# Fitting a helical minibinder to ribosomal protein uL29

The site on large ribosomal subunit protein uL29, from the Patescibacteria group, poses a mixed chemical problem. Its helices present alanines, leucines and other nonpolar residues interspersed with arginines and a glutamate. A binder has to cover the greasy surface while leaving those charges access to water or a polar partner.

Target sequence: MKRKDTLKELRAKSAEALVRERATLATHLRDLAFKLSSNQLKDVRKVREAKTRLARVNAVLAEKATA

The starting design is a minibinder of 87 residues: DEEEEEEEEEEEDLSDEERRRQIARQLKVTLDWLKFIRRNYKFYVSIAKLGKSKKLRALLREEAKEAIKQYKSFKKFAKKLEKELAQ

Predicted starting complex, target first:
């Protein structure tokens, strides 16, 4: 259920829910980027994880939009 | 009348050069963030053109409007940092 089926999990969500999650992820990425630039972020893996999830959300939204 | 020692000439142990490097780092991140906002705007607009649902299109257009608002805000911040760096 964890990492291999992330796309399956996202595909189960409505397009509306994915748009809301994308907005939240974008805000989270902003906060991480500025923390990193001011040396306030200890775990840089969080940036890559958030970017990866954002890319997957984008892909599923594109799938649903073209449906 | 008084010769004050202007307590701020040596702001918190940072040399002038170190302070400028910090501002430059903030400026770089801000400029990269402006590029990211522009990508978000383009994404929302492109998906809205493909969307068949009126509700989905409205949500995406609202997010695009928010992206424009944030772009303007961070552009002002970038200009402020550029001005500080030039001094």
């Amino acid at each position: 259920m964890k990492r291999k089926d992330t796309l399956k999990e996202l595909r189960a969500k409505s397009a509306e829910a994915l748009v809301r999650e994308r907005a939240t992820l974008a805000t989270h990425l902003r906060d991480l980027a500025f923390k990193l630039s001011s040396n306030q972020l200890k775990d840089v893996r969080k940036v890559r994880e958030a970017k990866t999830r954002l890319a997957r959300v984008n892909a599923v939204l594109a799938e649903k939009a073209t449906a | 009348d008084e010769e004050e020692e202007e307590e701020e000439e040596e702001e918190e142990d940072l040399s002038d050069e170190e302070r400028r490097r910090q501002i430059a780092r903030q400026l770089k991140v801000t400029l990269d963030w402006l590029k990211f906002i522009r990508r978000n705007y383009k994404f929302y607009v492109s998906i809205a053109k493909l969307g068949k649902s009126k509700k989905l299109r409205a949500l995406l257009r609202e997010e695009a409007k928010e992206a424009i608002k944030q772009y303007k805000s961070f552009k002002k911040f970038a200009k402020k940092l550029e001005k500080e760096l030039a001094q």

All structures and effects described here come from computation, and none has been confirmed by experiment. Each round makes one edit to the parent, the best design so far, and is judged against it.

## Round 1: L59M

L59M, in the binder's second helix, is predicted to stabilize the complex. Methionine lies against target E16 and V19, just as leucine does, and binder L50 picks up a contact with target T66. The unbranched, flexible side chain may settle more comfortably on this patch, although its unchanged partners leave the cause uncertain. M59 is carried forward.

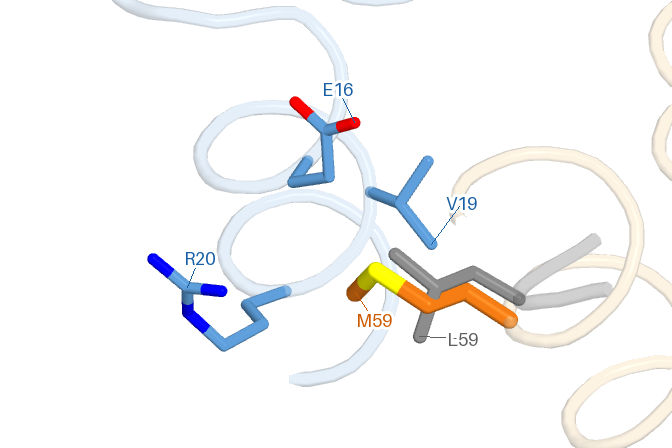
The L59M edit beside target E16, V19 and R20, with the old side chain in gray, the new one in orange and target residues in blue. The close-ups each come from a single predicted structure, whose polar contacts are dashed; the description keeps to bonds found in a majority of the models.

## Round 2: F43M

F43M, in the first helix, brings a large predicted loss. The parent's phenylalanine rests against target R22, N58 and L61, whereas the methionine variant cannot be placed reliably on the target. Methionine is hydrophobic too, so the rigid, flat face of the ring is probably what is missed. The parent keeps F43.

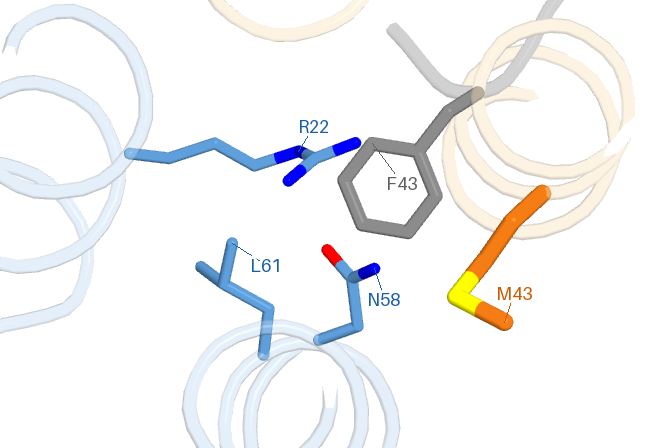
F43M shown with target R22, N58 and L61.

## Round 3: F43L

F43L is predicted to destabilize the complex severely and is discarded. Again no dependable binding arrangement emerges, so there are no new contacts to compare with those of the ring. With both a flexible and a branched aliphatic side chain falling short, hydrophobicity alone seems insufficient between target R22, N58 and L61.

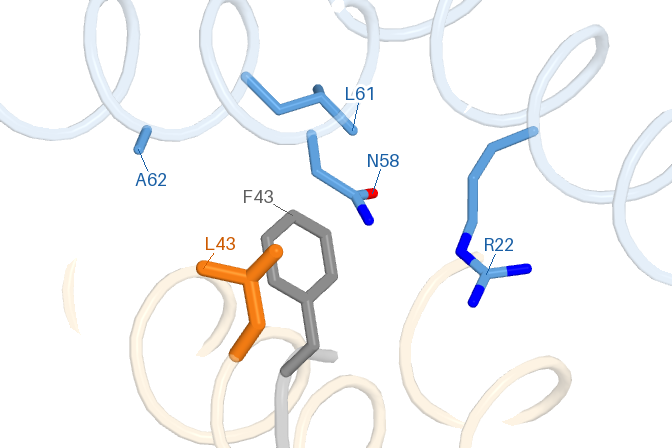
F43L among target R22, N58, L61 and A62.

## Round 4: G51T

G51T, in the loop between the binder's helices, gives a predicted gain. Threonine only grazes target A65, as glycine does. Elsewhere, binder L56 now reaches target E16, while binder L50 gives up target T66. Threonine allows fewer backbone conformations than glycine and may steady the loop, but the local contacts do not establish this. T51 joins M59 in the parent.

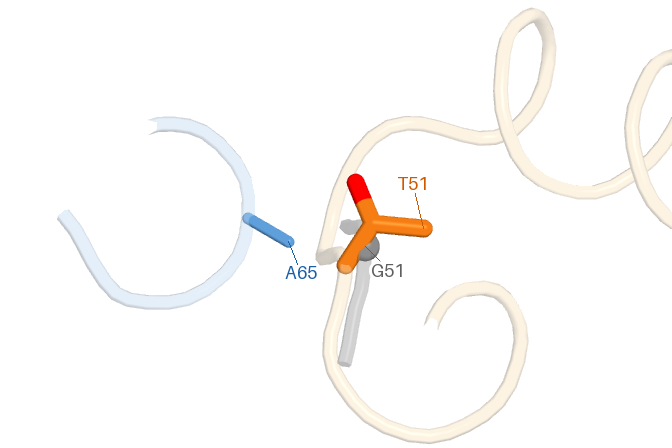
G51T next to target A65.

## Round 5: L50K

L50K leaves predicted stability essentially unchanged. At this position near the end of the first helix, leucine and lysine both merely brush target A65 and T66. A side chain on the rim can presumably turn its charge toward water at little cost. L50 stays.

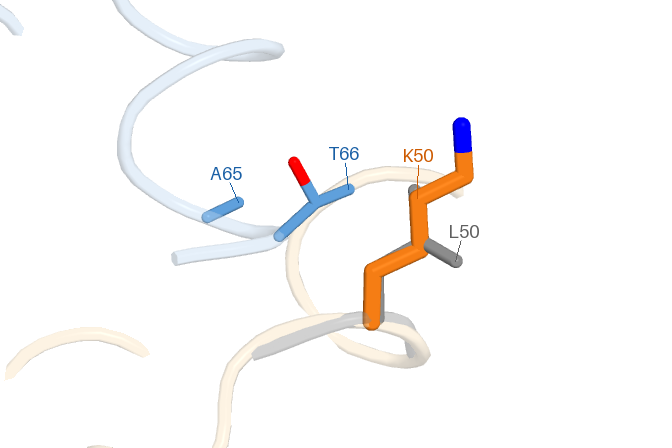
L50K alongside target A65 and T66.

## Round 6: F36L

F36L, in the first helix, produces a large predicted loss. Phenylalanine covers target A26 and L54, but leucine makes no lasting contact with the target, and binder W33 also loses target L29. Alanine's small side chain leaves room for a bulky partner, and leucine is probably too short to fill that space. F36 is retained.

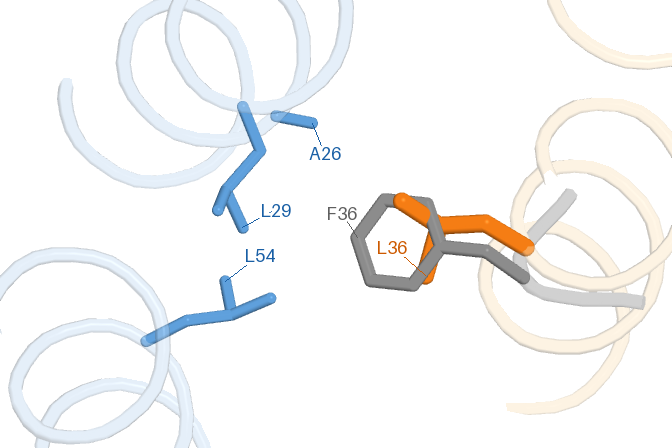
F36L with target A26, L29 and L54.

## Round 7: K55N

K55N, in the second helix, is predicted to be roughly neutral. Lysine lies against target E16, and asparagine forms a hydrogen bond to it instead. If that bond is exposed, it largely replaces bonds to water, which could explain the lack of benefit. The parent keeps K55.

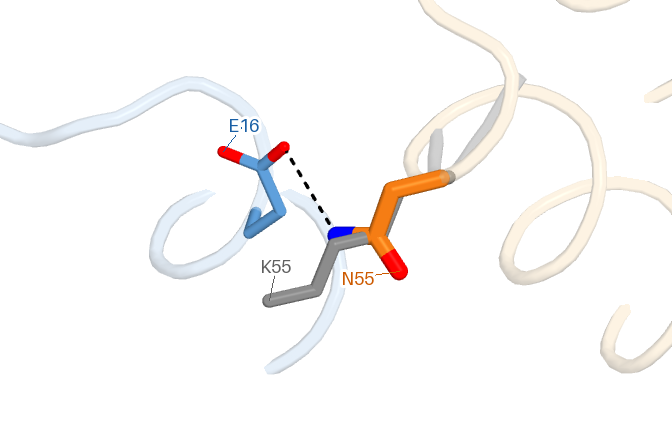
K55N beside target E16.

## Round 8: S53T

The loop edit S53T yields neither a clear predicted gain nor a loss. Both serine and threonine make only glancing contact with target E16. The hydroxyl is preserved, and the extra methyl group apparently finds little to cover. The edit is not adopted.

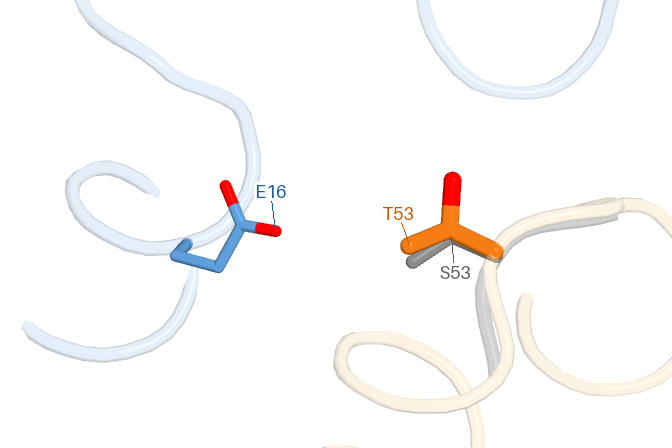
S53T near target E16.

## Round 9: N40S

N40S, in the first helix, is predicted to stabilize the complex. Asparagine hydrogen-bonds to target R22, and serine preserves that bond with a shorter side chain. The contacts alone do not explain the gain, but a compact hydroxyl may fit more easily between the binder rings at 36, 43 and 44. The parent now carries S40, T51 and M59.

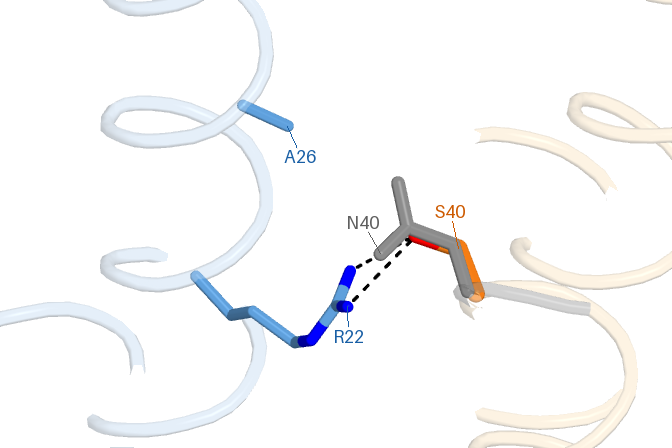
N40S with target R22 and A26.

## Round 10: F77R

F77R, in the second helix, makes no appreciable difference to predicted stability. Neither side chain engages the target consistently, which is probably why so drastic a chemical change passes unnoticed. F77 remains.

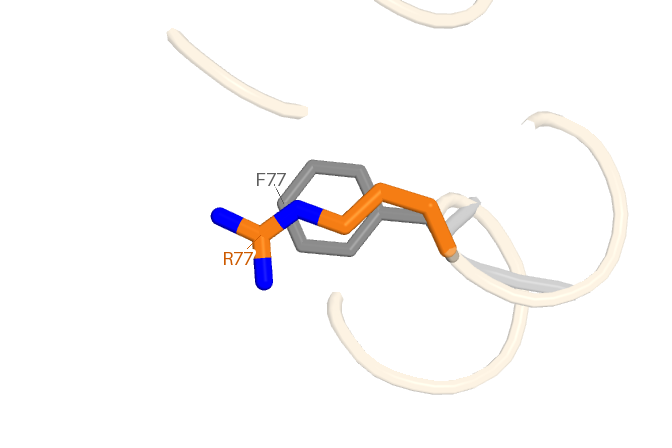
F77R, with no target residue close enough to be drawn.

## Round 11: L56R

L56R, in the second helix, results in a predicted loss. Leucine sits against target A15 and E16. Arginine keeps A15, reaches A65, forms a salt bridge with E16 and donates a hydrogen bond to the backbone of target K64. Binder L50 also gains target T66, binder T51 bonds to the backbone of target A65, and binder E63 meets target V19.

Against this, binder W33 and F36 both lose target L29, and binder L60 loses target V19. The long arginine seems to shift the binder, buying polar contacts at the expense of more valuable nonpolar packing. The parent keeps L56.

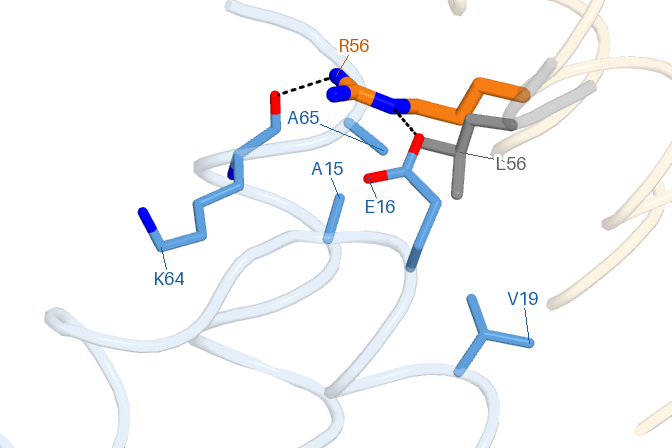
L56R amid target A15, E16, V19, K64 and A65.

## Round 12: F43H

F43H is predicted to destabilize the complex strongly. Histidine retains the phenylalanine's contacts with target R22 and N58 but loses L61. A flat ring is evidently not enough either: the smaller, more polar imidazole is likely a poor cover for that leucine. F43 stays in place.

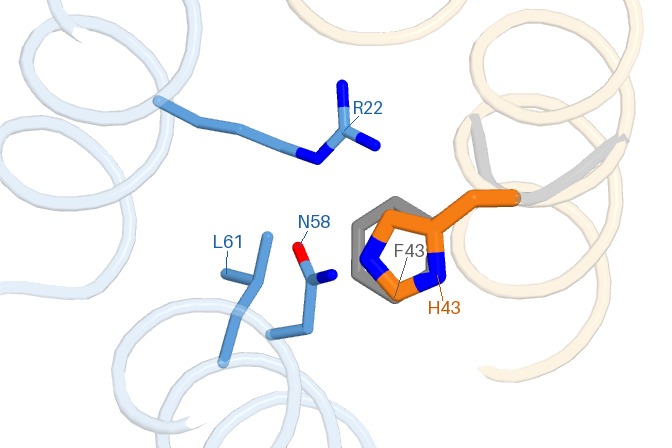
F43H facing target R22, N58 and L61.

## Round 13: F43R

F43R gives a predicted loss, though a milder one than the other edits at this position. Arginine still touches target N58, but it loses L61 and brings a positive charge close to target R22. Binder W33 also slips off target L29.

Charge repulsion plausibly contributes, yet the contacts do not explain why arginine fares better than the uncharged replacements. Taken together, the variants suggest a need for a side chain that is at once large, flat and nonpolar. The parent is unchanged.

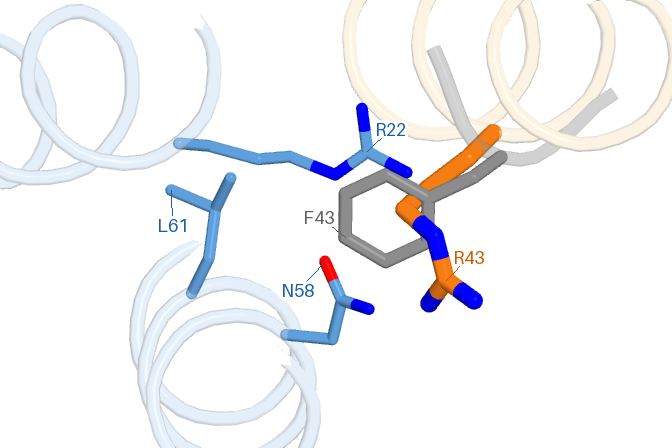
F43R set against target R22, N58 and L61.

## Round 14: Y44D

A large predicted loss follows from Y44D in the first helix. Tyrosine both lies against target R22 and hydrogen-bonds to it, while aspartate offers a salt bridge instead. Binder F43 gains target A62, binder L50 gains target T66 and binder T51 bonds to the backbone of target A65, but binder L56 loses target E16.

Aspartate is costly to strip of water and cannot cover an arginine as a ring does, which may be why the charge pair fails to compensate. Y44 is kept.

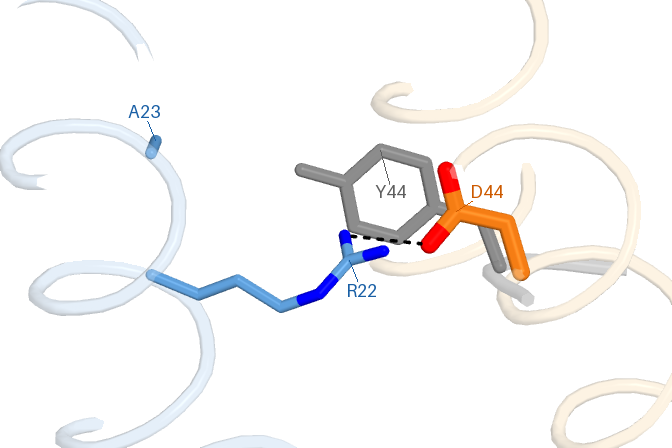
Y44D with target R22 and A23.

## Round 15: W33M

W33M, in the first helix, is predicted to destabilize the complex substantially. Tryptophan spans target A26, L29 and R30. Methionine holds on to R30 and touches target A33 but abandons A26 and L29, and binder V29 loses target F34. A narrow chain probably cannot replace the broad indole across this stretch of helix. The parent keeps W33.

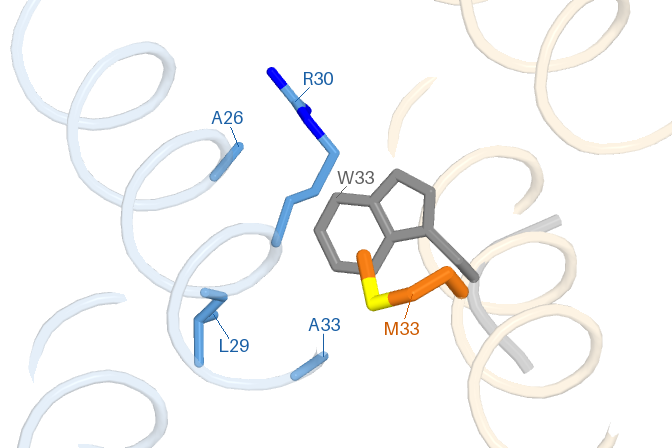
W33M among target A26, L29, R30 and A33.

## Round 16: Q22R

Q22R, in the binder's first helix, is neutral for predicted stability. Neither glutamine nor arginine holds a persistent contact with the target, so the added charge has no evident partner there. The edit is left out.

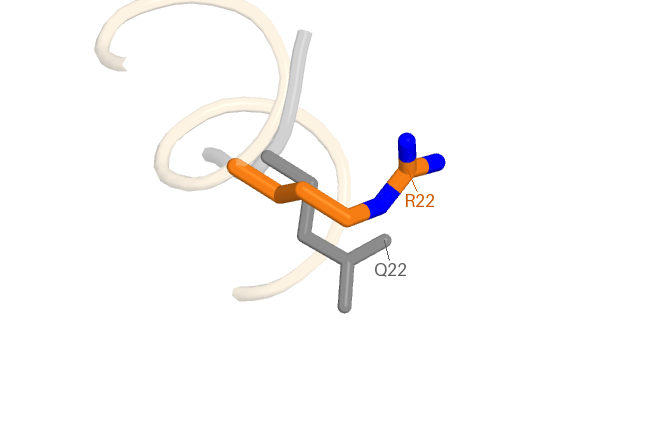
Binder Q22R, with no target residue near enough to show.

## Round 17: F74S

F74S, in the second helix, leaves the complex about as stable as the parent in the prediction. Phenylalanine rests on target R30 and F34, and serine has no stable contact. Binder V29 also loses target S37, binder W33 loses target L29, and binder L56 loses target E16.

The contacts do not explain why this costs so little. They do show that an aromatic residue can touch the target without being essential to the predicted complex. F74 stays.

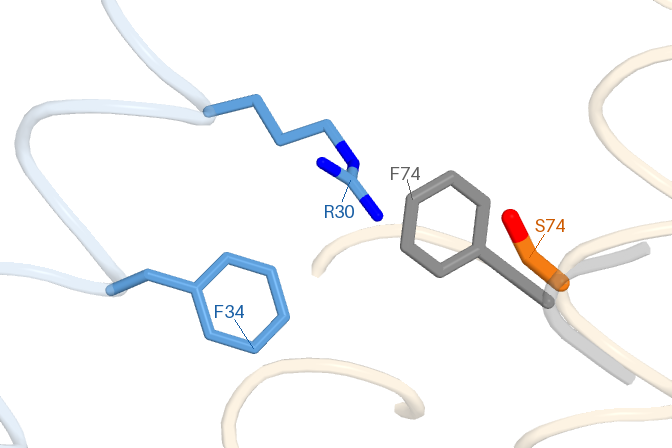
F74S beside target R30 and F34.

## The resulting design

The best design combines L59M, G51T and N40S. It represents a large predicted gain over the start, and its interface is modelled with confidence.

Final sequence: DEEEEEEEEEEEDLSDEERRRQIARQLKVTLDWLKFIRRSYKFYVSIAKLTKSKKLRAMLREEAKEAIKQYKSFKKFAKKLEKELAQ

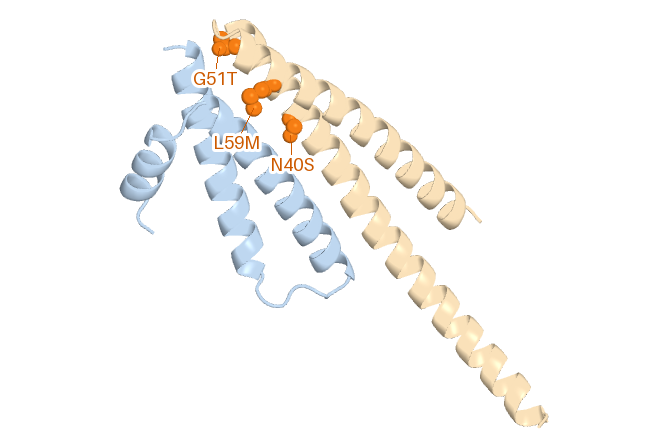
The whole final complex, with the target in pale blue, the binder in pale orange and the side chains that differ from the start as orange spheres.

## What this target wants from a binder

The predictions favor an aromatic face on the binder's first helix. W33 spans target A26, L29 and R30, F36 covers target A26, L29 and L54, and F43 fits against target R22, N58 and L61. Target R22 appears best served by the ring and hydroxyl of binder Y44, together with a small hydrogen-bonding partner such as serine at binder position 40.

On the second helix, the predictions favor leucine over arginine at 56, against target A15 and E16, and methionine over leucine at 59, against target E16, V19 and R20. Threonine is preferred to glycine at loop position 51. Binder R25, V29, I47 and L60 also contact the target, but their requirements are untested. Binder positions 22, 50, 53, 55, 74 and 77 each tolerate the replacement tried.

The predictions argue against shrinking the rings at 33, 36, 43 and 44 or replacing them with aliphatic or charged side chains. They also discourage trading packing for a salt bridge, which accompanies a predicted loss at both 44 and 56.